Reading a nanobody's grip on a bacterial protease inhibitor, one edit at a time

The surface covered here is a face of β-strands edged by loops, with greasy patches lying beside charged residues. It belongs to the AprI/Inh family metalloprotease inhibitor from Microvirga, and the binder is a nanobody. Nothing here was tested at the bench: the structures, and every effect on binding, are a model's predictions.

Target sequence: MISKDDPGPPAPSAGPAHESPPGVFTAPKRASSFAGSWRATDSKGVSCTIHLSSVSSLDLYKASISKCASESLRNVNTWSFSPDRIVLFSRGSEIAQLSGTEASLRGTLGTSGLALTMTR

Starting nanobody: DVQLVESGGGSVQAGGSLRLSCAASGRTSIIRVMAWFRQAPGKEREFVVAIRRSDGRTSYADSVKGRFTISVDNAKDTVYLQMNSLKPEDTAVYYCAALARYSSYSPPRWYWGLGTQVTVSS

Predicted complex (target, then binder):
């Protein structure tokens, strides 16, 4: 699948306004802002390394997993970006939704609702 | 919000052809990608092919390139899979899938059909 990063090369948005107050949704990020290696840890303390790629396949981005003790995460192979969250998928199944910063994401595993953190 | 119904499955001898259809209904305007997956007995579900509705770009699994062709009839919200030169290893339940999202600011979701059986005998 191939997915295009929004927004292309048109003129960049205006420079940053003043810093947003705490608790206000920050300006939108791009998928590339979240790409790279992450340590994912579930609520049982089980961890994996998740690599989020900015290589697109239609409307999703590629992902890969290494050093993984989690049955929930070990088959993650794609991910998506939206301004308020990312979604991890395994062969079309939603595995997790996470939100936060480019260094710390928190969310839940799909069917179980168990907590999941991603840090780097 | 999106329902998918596959048809066209059946049995065929190796070397034969089949054409699968998948009709989408409901909120079809939010569908971005139509795809086929398959699951053979004792194996995990695997990607076969997908087509992006906005520009018609496709992606094929290596195992089916040159033998399978996806096409879409946007007026009928229907996707087709032409399967030629079928092999016994193509035997599987074939699932239609749709990746949908309300906007580029919303997370996407996969919707699934119930599947159609394809059996290729030697």
């Amino acid at each position: 699948m191939i997915s295009k990063d929004d927004p292309g090369p048109p003129a960049p948005s205006a420079g940053p306004a003043h810093e947003s107050p705490p608790g206000v949704f920050t300006a939108p990020k791009r998928a590339s802002s979240f790409a790279g290696s992450w340590r994912a840890t579930d609520s049982k303390g089980v961890s994996c390394t998740i690599h989020l790629s900015s290589v697109s396949s239609l409307d999703l981005y590629k992902a890969s997993i290494s050093k993984c003790a989690s049955e929930s995460l070990r088959n993650v192979n794609t991910w998506s970006f939206s301004p308020d969250r990312i979604v991890l998928f395994s062969r079309g199944s939603e595995i997790a939704q996470l939100s936060g910063t480019e260094a710390s994401l928190r969310g839940t595993l799909g069917t179980s609702g168990l907590a999941l953190t991603m840090t780097r | 919000d999106v329902q998918l119904v596959e048809s066209g499955g059946g049995s065929v001898q190796a070397g034969g052809s089949l054409r699968l259809s998948c009709a989408a209904s409901g909120r079809t305007s939010i569908i971005r990608v139509m795809a086929w997956f398959r699951q053979a007995p004792g194996k995990e579900r695997e990607f076969v092919v997908a087509i992006r509705r906005s520009d018609g770009r496709t992606s094929y699994a290596d195992s089916v390139k040159g033998r399978f062709t996806i096409s879409v009839d946007n007026a009928k919200d229907t996707v087709y899979l032409q399967m030629n030169s079928l092999k016994p290893e193509d035997t599987a339940v074939y699932y239609c899938a749709a990746l949908a999202r309300y906007s580029s600011y919303s997370p996407p979701r996969w919707y699934w059909g119930l599947g159609t059986q394809v059996t290729v005998s030697s």

Numbers simply count along each chain, not by an antibody scheme. On the target, the strands supply Ser80, Phe81, Arg85, Val87, Phe89 and Glu94, while the loops supply Asp5 to Pro9, Leu58 to Leu60, Pro83 and Arg91. In the starting nanobody, Arg32 (CDR1) and Arg52 (CDR2) form salt bridges with the target's Asp59, and CDR3 lies over the strands. This is the first working design; each new design edits the working design of the moment and replaces it only if it is predicted to bind better.

1. What does a different small nonpolar residue do in CDR3? The edit is p.Pro108Val, at a position where proline touches the target's Ser80 and Phe89. Predicted affinity stays about level, and the working design is unchanged. Val108 keeps Phe89 but loses Ser80, while neighboring Leu99 reaches Asp59 and Pro107 reaches Val87. One nonpolar side chain probably stands in for the other, with small gains offsetting a small loss.

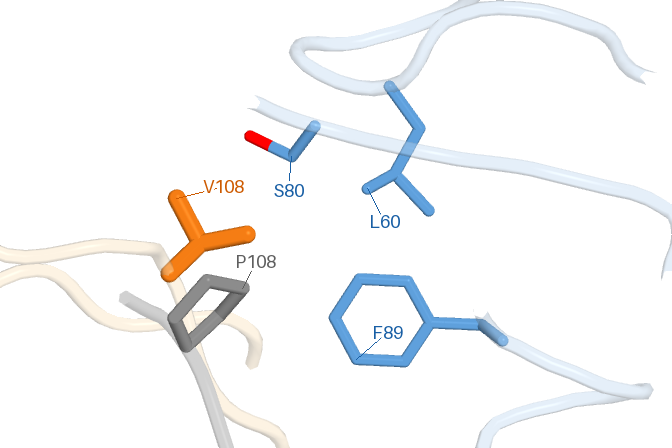
Close-up of p.Pro108Val, old side chain gray and new one orange, with the target's Leu60, Ser80 and Phe89 in blue. Only one of the repeated predictions is pictured each time, with dashes for its possible hydrogen bonds; a bond that most other predictions lack is treated as absent in the text.

2. Can a charged side chain take the place of an aromatic one at the edge of CDR3? The edit is p.Tyr105Asp; the tyrosine rests against the target's Pro83. Again there is little to separate the two predicted binders, and the working design stays. Asp105 still touches Pro83, so the aromatic ring is perhaps not essential to this contact.

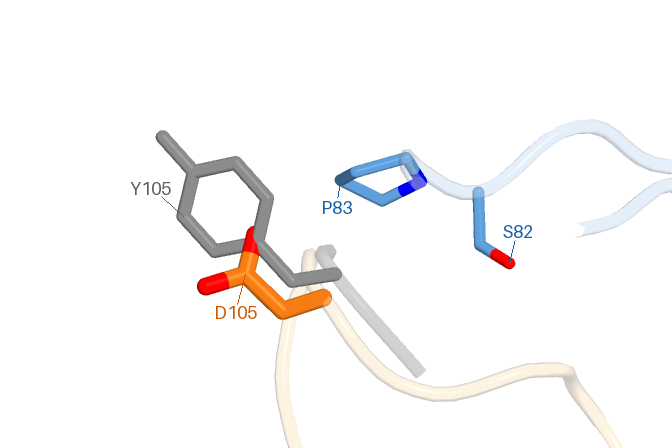
Close-up of p.Tyr105Asp with the target's Ser82 and Pro83.

3. How large should the aromatic ring near the end of CDR3 be? The edit is p.Trp110Phe, where tryptophan covers the target's Leu60, Phe89 and Gly92. This design is a better predicted binder and becomes the working design. Phe110 touches the same three residues, and the pose shifts so that Arg101 hydrogen-bonds to Ser80 and Pro107 meets Gln97. The smaller ring likely keeps the greasy contact while letting its neighbors settle closer.

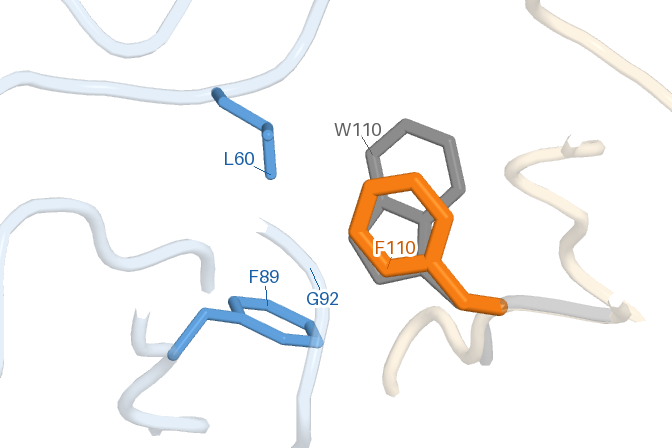
Close-up of p.Trp110Phe with the target's Leu60, Phe89 and Gly92, the old binder laid onto the new pose.

4. What if CDR2 gains an aromatic ring while CDR3 loses one? The edits are p.Arg57Phe and p.Tyr105Gln. Arg57 only grazes the target's Leu58, and Tyr105 touches Pro83. Predicted affinity falls sharply, so the working design stands. Phe57 now presses on Leu58, as does Ala50, but Arg52 loses that residue and Glu44 no longer rests against Arg91. Gln105 keeps Pro83. The bulky Phe57 may be crowding Arg52 out, though the paired edits leave this unproven.

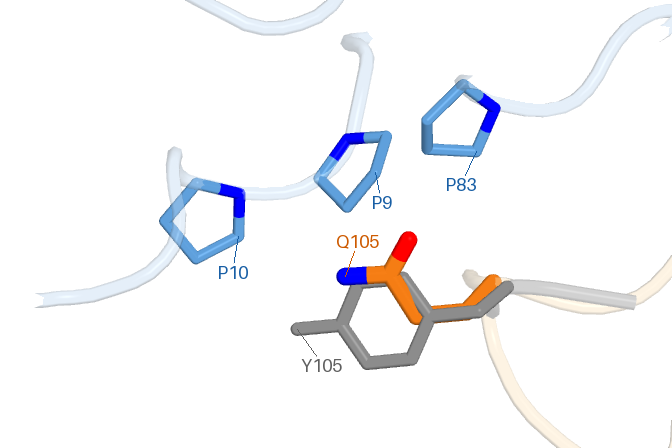
Close-up of p.Tyr105Gln with the target's Pro9, Pro10 and Pro83, the old binder laid onto the new pose.

5. Is there use for a large polar ring at the tip of CDR3? The edits are p.Ser104Tyr and, in CDR1, p.Ile31Leu. Ser104 merely brushes the target's Pro83, and Ile31 has no lasting contact. Predicted affinity rises, and both edits join the working design. Tyr104 lies against Pro9 and Pro83, and its side chain hydrogen-bonds to the backbone of Lys29. Arg52 loses Leu58, and Arg101 loses its hydrogen bond to Ser80. Leu31 still touches nothing steadily, so the new tyrosine contacts are the likelier source of the gain, though the edits are not separated.

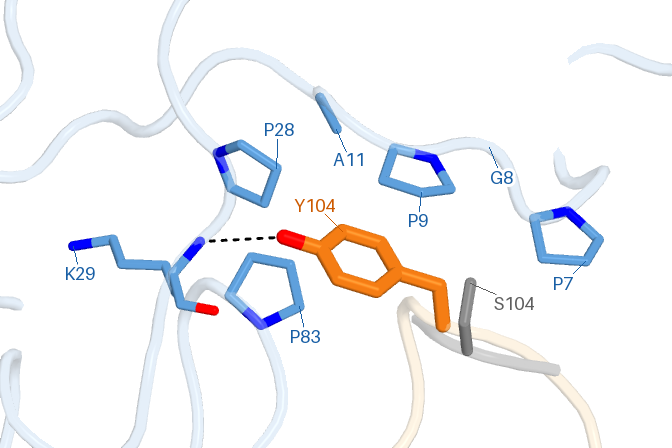
Close-up of p.Ser104Tyr with the target's Pro7, Gly8, Pro9, Ala11, Pro28, Lys29 and Pro83, the old binder laid onto the new pose.

6. How does CDR3 respond to three edits at once? They are p.Ser103Asp, p.Ser106Leu and p.Pro108Leu. Ser103 has no steady contact, Ser106 just reaches the target's Ser82, and Pro108 touches Ser80. The result is a poorer predicted binder, and none of the three is kept. Leu108 touches Asp59 and Ser80 and adds a backbone hydrogen bond to Ser80, while positions 103 and 106 gain nothing. Tyr104 loses its hydrogen bond to Lys29, which may account for part of the fall; the share of each edit is unknown.

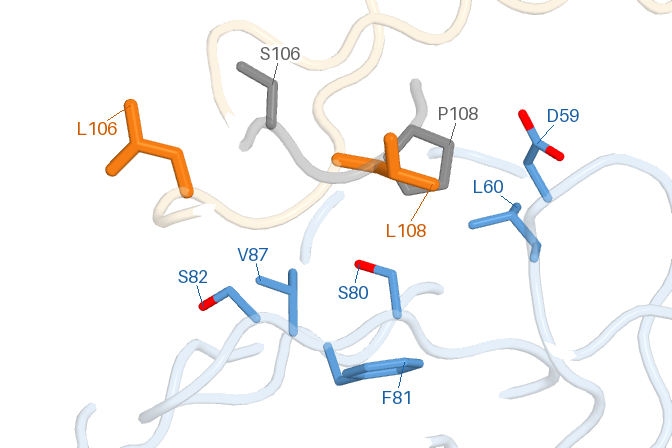
Close-up of p.Pro108Leu and p.Ser106Leu with the target's Asp59, Leu60, Ser80, Phe81, Ser82 and Val87.

7. What remains if the tyrosine at the tip is cut back to a methyl group? The edits are p.Tyr104Ala, p.Gly56Arg in CDR2 and p.Arg109Ile in CDR3. Tyr104 holds the target's Pro9, Pro83 and the Lys29 backbone; the other two have no steady contact. Predicted affinity drops steeply, and the working design is untouched. The model cannot settle on how this binder sits, so there are no new contacts to read. Loss of the tyrosine's contacts is a plausible cause, but not an isolated one.

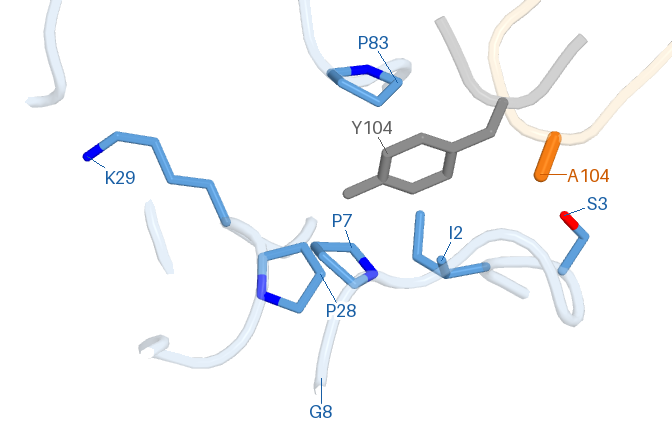
Close-up of p.Tyr104Ala with the target's Ile2, Ser3, Pro7, Gly8, Pro28, Lys29 and Pro83.

8. Would a still larger ring serve at this position? The only edit is p.Tyr104Trp, replacing the same tyrosine and its contacts with Pro9, Pro83 and Lys29. This is a much poorer predicted binder, and Tyr104 stays. Trp104 touches the target's Pro9, Pro10 and Phe81, but gives up Pro83 and the hydrogen bond to Lys29; Glu44 also loses its contact with Arg91. Tryptophan is bulkier and lacks tyrosine's hydroxyl, which probably explains the poorer match.

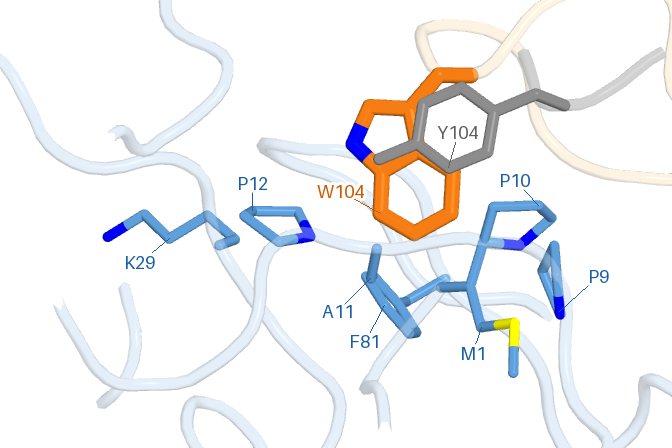
Close-up of p.Tyr104Trp with the target's Met1, Pro9, Pro10, Ala11, Pro12, Lys29 and Phe81.

9. Does it matter how a greasy side chain branches? The edits are p.Leu99Ile and p.Pro108Leu. Leu99 touches the target's Asp59 and Leu60, and Pro108 touches Ser80. Predicted affinity falls a long way, and neither edit is carried forward. Ile99 keeps only Leu60, whereas Leu108 touches Asp59, Leu60 and Ser80; Pro107 loses Val87. These modest changes do not explain so large a fall, though isoleucine's different shape may fit less well.

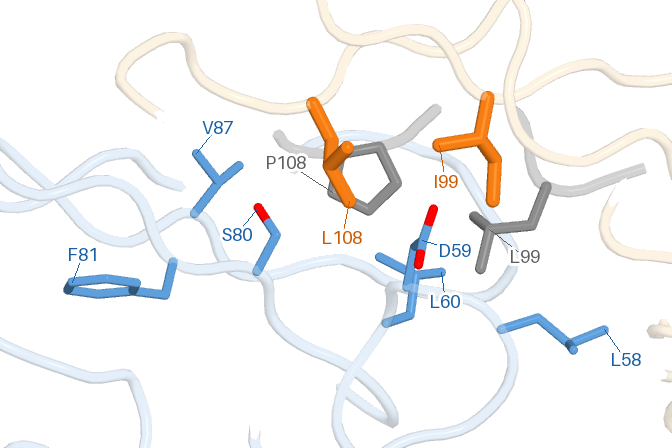
Close-up of p.Pro108Leu and p.Leu99Ile with the target's Leu58, Asp59, Leu60, Ser80, Phe81 and Val87.

10. What if the isoleucine comes with a different partner? The edits are p.Leu99Ile and p.Tyr102Leu; Leu99 again touches the target's Asp59 and Leu60, and Tyr102 has no steady contact. Predicted affinity is far lower, so the working design remains. No reliable placement emerges, and the contacts cannot say why. Ile99 is common to this design and the last, which casts suspicion on it without proving the point.

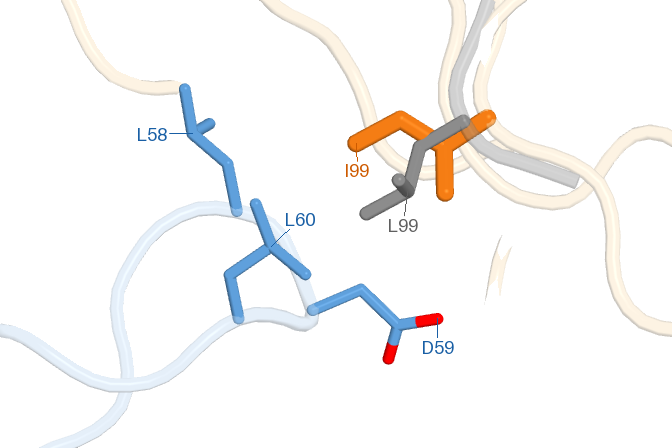
Close-up of p.Leu99Ile with the target's Leu58, Asp59 and Leu60.

11. How does Leu108 fare in other company? The edits are p.Pro108Leu, p.Ser29Val in CDR1 and p.Gly56Arg in CDR2. Pro108 touches the target's Ser80; Ser29 and Gly56 have no steady contact. This design is a better predicted binder, and all three edits enter the working design. Leu108 makes a backbone hydrogen bond to Ser80, Pro107 gains Phe81 and Ser82, and Arg52 regains Leu58. In exchange, Val33 and Leu99 lose Asp59, and Arg101 loses its bond to the Phe81 backbone. The resettled CDR3 may be what helps, but design 6 had the same Ser80 bond and fared worse, so that bond alone is not enough.

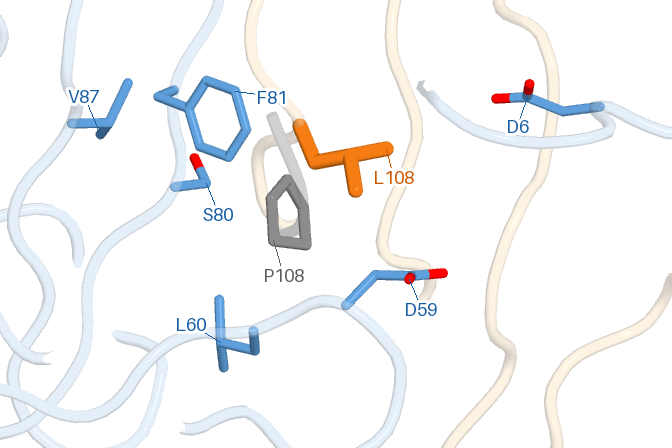
Close-up of p.Pro108Leu with the target's Asp6, Asp59, Leu60, Ser80, Phe81 and Val87.

12. Can extra aromatic surface make up for a missing charge? The edits are p.Leu99Phe, p.Arg101Pro and p.Ile51Asn. Leu99 touches the target's Leu60, Arg101 now forms a salt bridge with Asp6, and Ile51 only skirts Leu58. Predicted affinity plunges, and the working design holds. Phe99 spreads over Asp59, Leu60 and Phe89, but Pro101 touches nothing; Ser59 loses Leu58 and Tyr105 loses Pro83. The missing positive charge opposite Asp6 is a likely contributor, though three edits share the result.

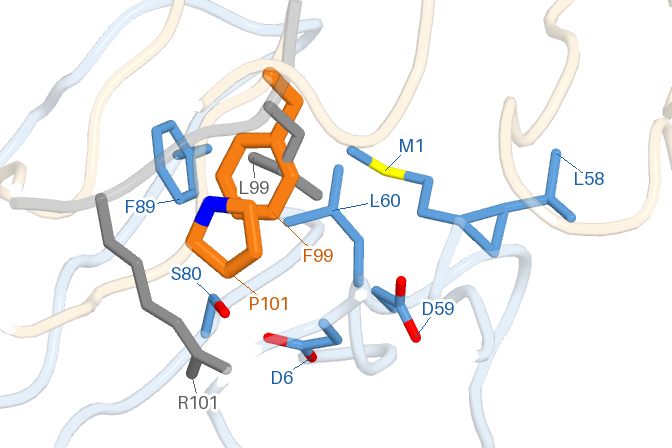
Close-up of p.Leu99Phe and p.Arg101Pro with the target's Met1, Asp6, Leu58, Asp59, Leu60, Ser80 and Phe89.

13. Will gentler replacements for arginine do? The edits are p.Arg101Asn, p.Arg109Lys and p.Arg56Gly. Arg101 pairs with the target's Asp6 and Arg109 with Glu94, while Arg56 has no steady contact. The outcome is a far poorer predicted binder, and all three arginines stay. Both salt bridges vanish, and Pro107 loses Phe81 and Ser82. Asparagine carries no charge; lysine does, yet Lys109 makes no steady contact. Losing two charge pairs probably hurts, in proportions that cannot be told apart.

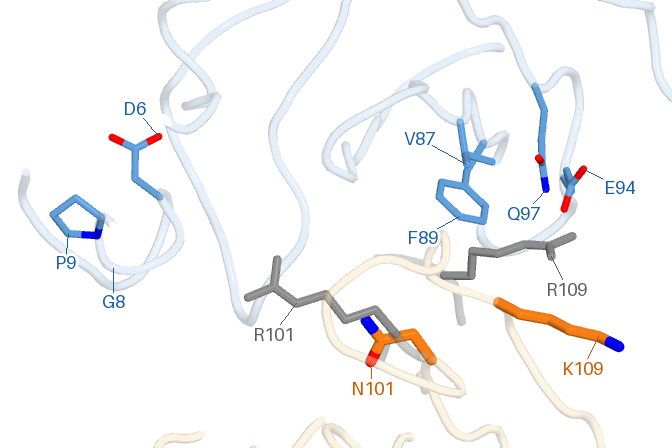
Close-up of p.Arg109Lys and p.Arg101Asn with the target's Asp6, Gly8, Pro9, Val87, Phe89, Glu94 and Gln97.

14. What follows from reversing the charge in CDR1? The edits are p.Arg32Asp and p.Tyr105Leu. Arg32 forms a salt bridge with the target's Asp59, and its side chain hydrogen-bonds to the backbone of Asp6 and Pro7. Tyr105 touches Pro83 and makes a backbone hydrogen bond to Ser82. Predicted affinity collapses, and the working design is kept. Asp32 sits near Asp59, negative beside negative, and Leu105 keeps Pro83 but not the Ser82 bond. Charge repulsion is the likely main problem, although Leu105 may add to it.

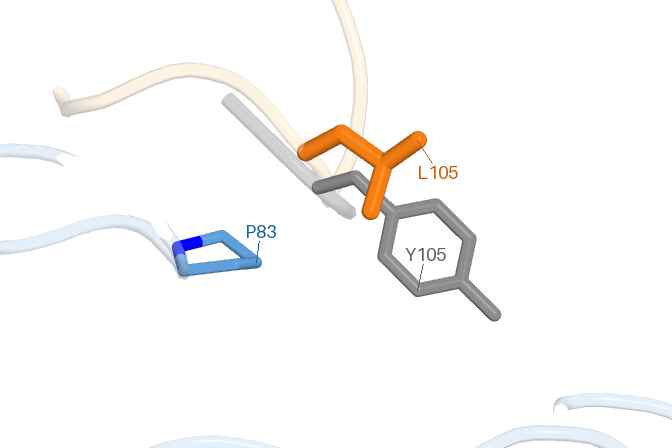
Close-up of p.Tyr105Leu with the target's Pro83, the old binder laid onto the new pose.

15. Is a polar but uncharged side chain enough in CDR1? The edits are p.Arg32Gln, p.Leu31Tyr and p.Tyr105Phe. Arg32 and Tyr105 have the contacts just described, and Leu31 lightly touches the target's Asp6. Predicted affinity falls, though less drastically than with Asp32, and the edits are dropped. Gln32 hydrogen-bonds to Asp59 but loses the Asp6 to Gly8 loop; Tyr31 finds no steady contact; Phe105 keeps the Ser82 bond but loses Pro83. Glutamine's lack of charge probably matters, but the three effects are not separated.

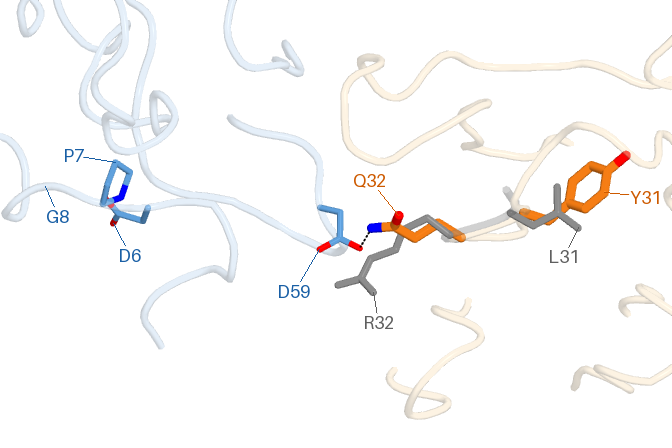
Close-up of p.Arg32Gln and p.Leu31Tyr with the target's Asp6, Pro7, Gly8 and Asp59.

The best design overall is therefore number 11, predicted to bind far better than the starting nanobody. It carries Val29, Leu31, Arg56, Tyr104, Leu108 and Phe110.

Final nanobody: DVQLVESGGGSVQAGGSLRLSCAASGRTVILRVMAWFRQAPGKEREFVVAIRRSDRRTSYADSVKGRFTISVDNAKDTVYLQMNSLKPEDTAVYYCAALARYSYYSPLRFYWGLGTQVTVSS

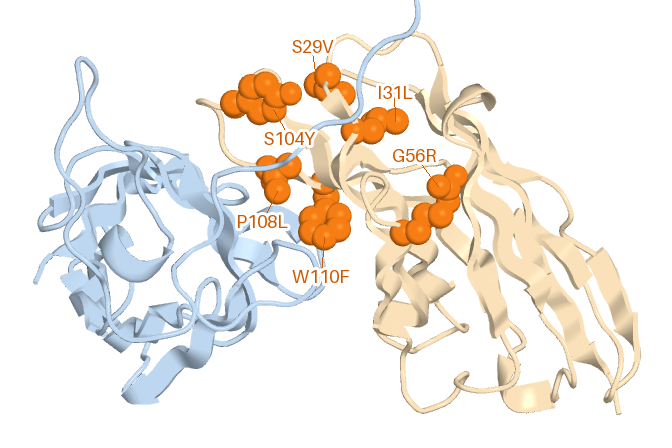
The whole final complex, target pale blue and binder pale orange, with the side chains that differ from the start shown as orange spheres.

What does this target want from a binder? The predictions favor positive charge facing its acidic residues: Arg32 by Asp59 and the Asp6 loop, Arg101 by Asp6, and Arg109 by Glu94. Every replacement tried at these three positions came in a design predicted to be worse, always alongside other edits. The clearest lessons come from single edits: phenylalanine rather than tryptophan at 110, against Leu60, Phe89 and Gly92, and tyrosine rather than tryptophan at 104, by Pro9, Pro83 and Lys29. Leucine is the safer choice at 99, since isoleucine and phenylalanine appear only in much weaker predicted binders. Position 105 tolerates aspartate in the starting design, while its other replacements are clouded by their partners. Position 108 accepts valine without gain, and leucine there depends on its company. The things to avoid are negative charge near Asp59, loss of the arginines that meet acidic residues, and added bulk at 104 or 110.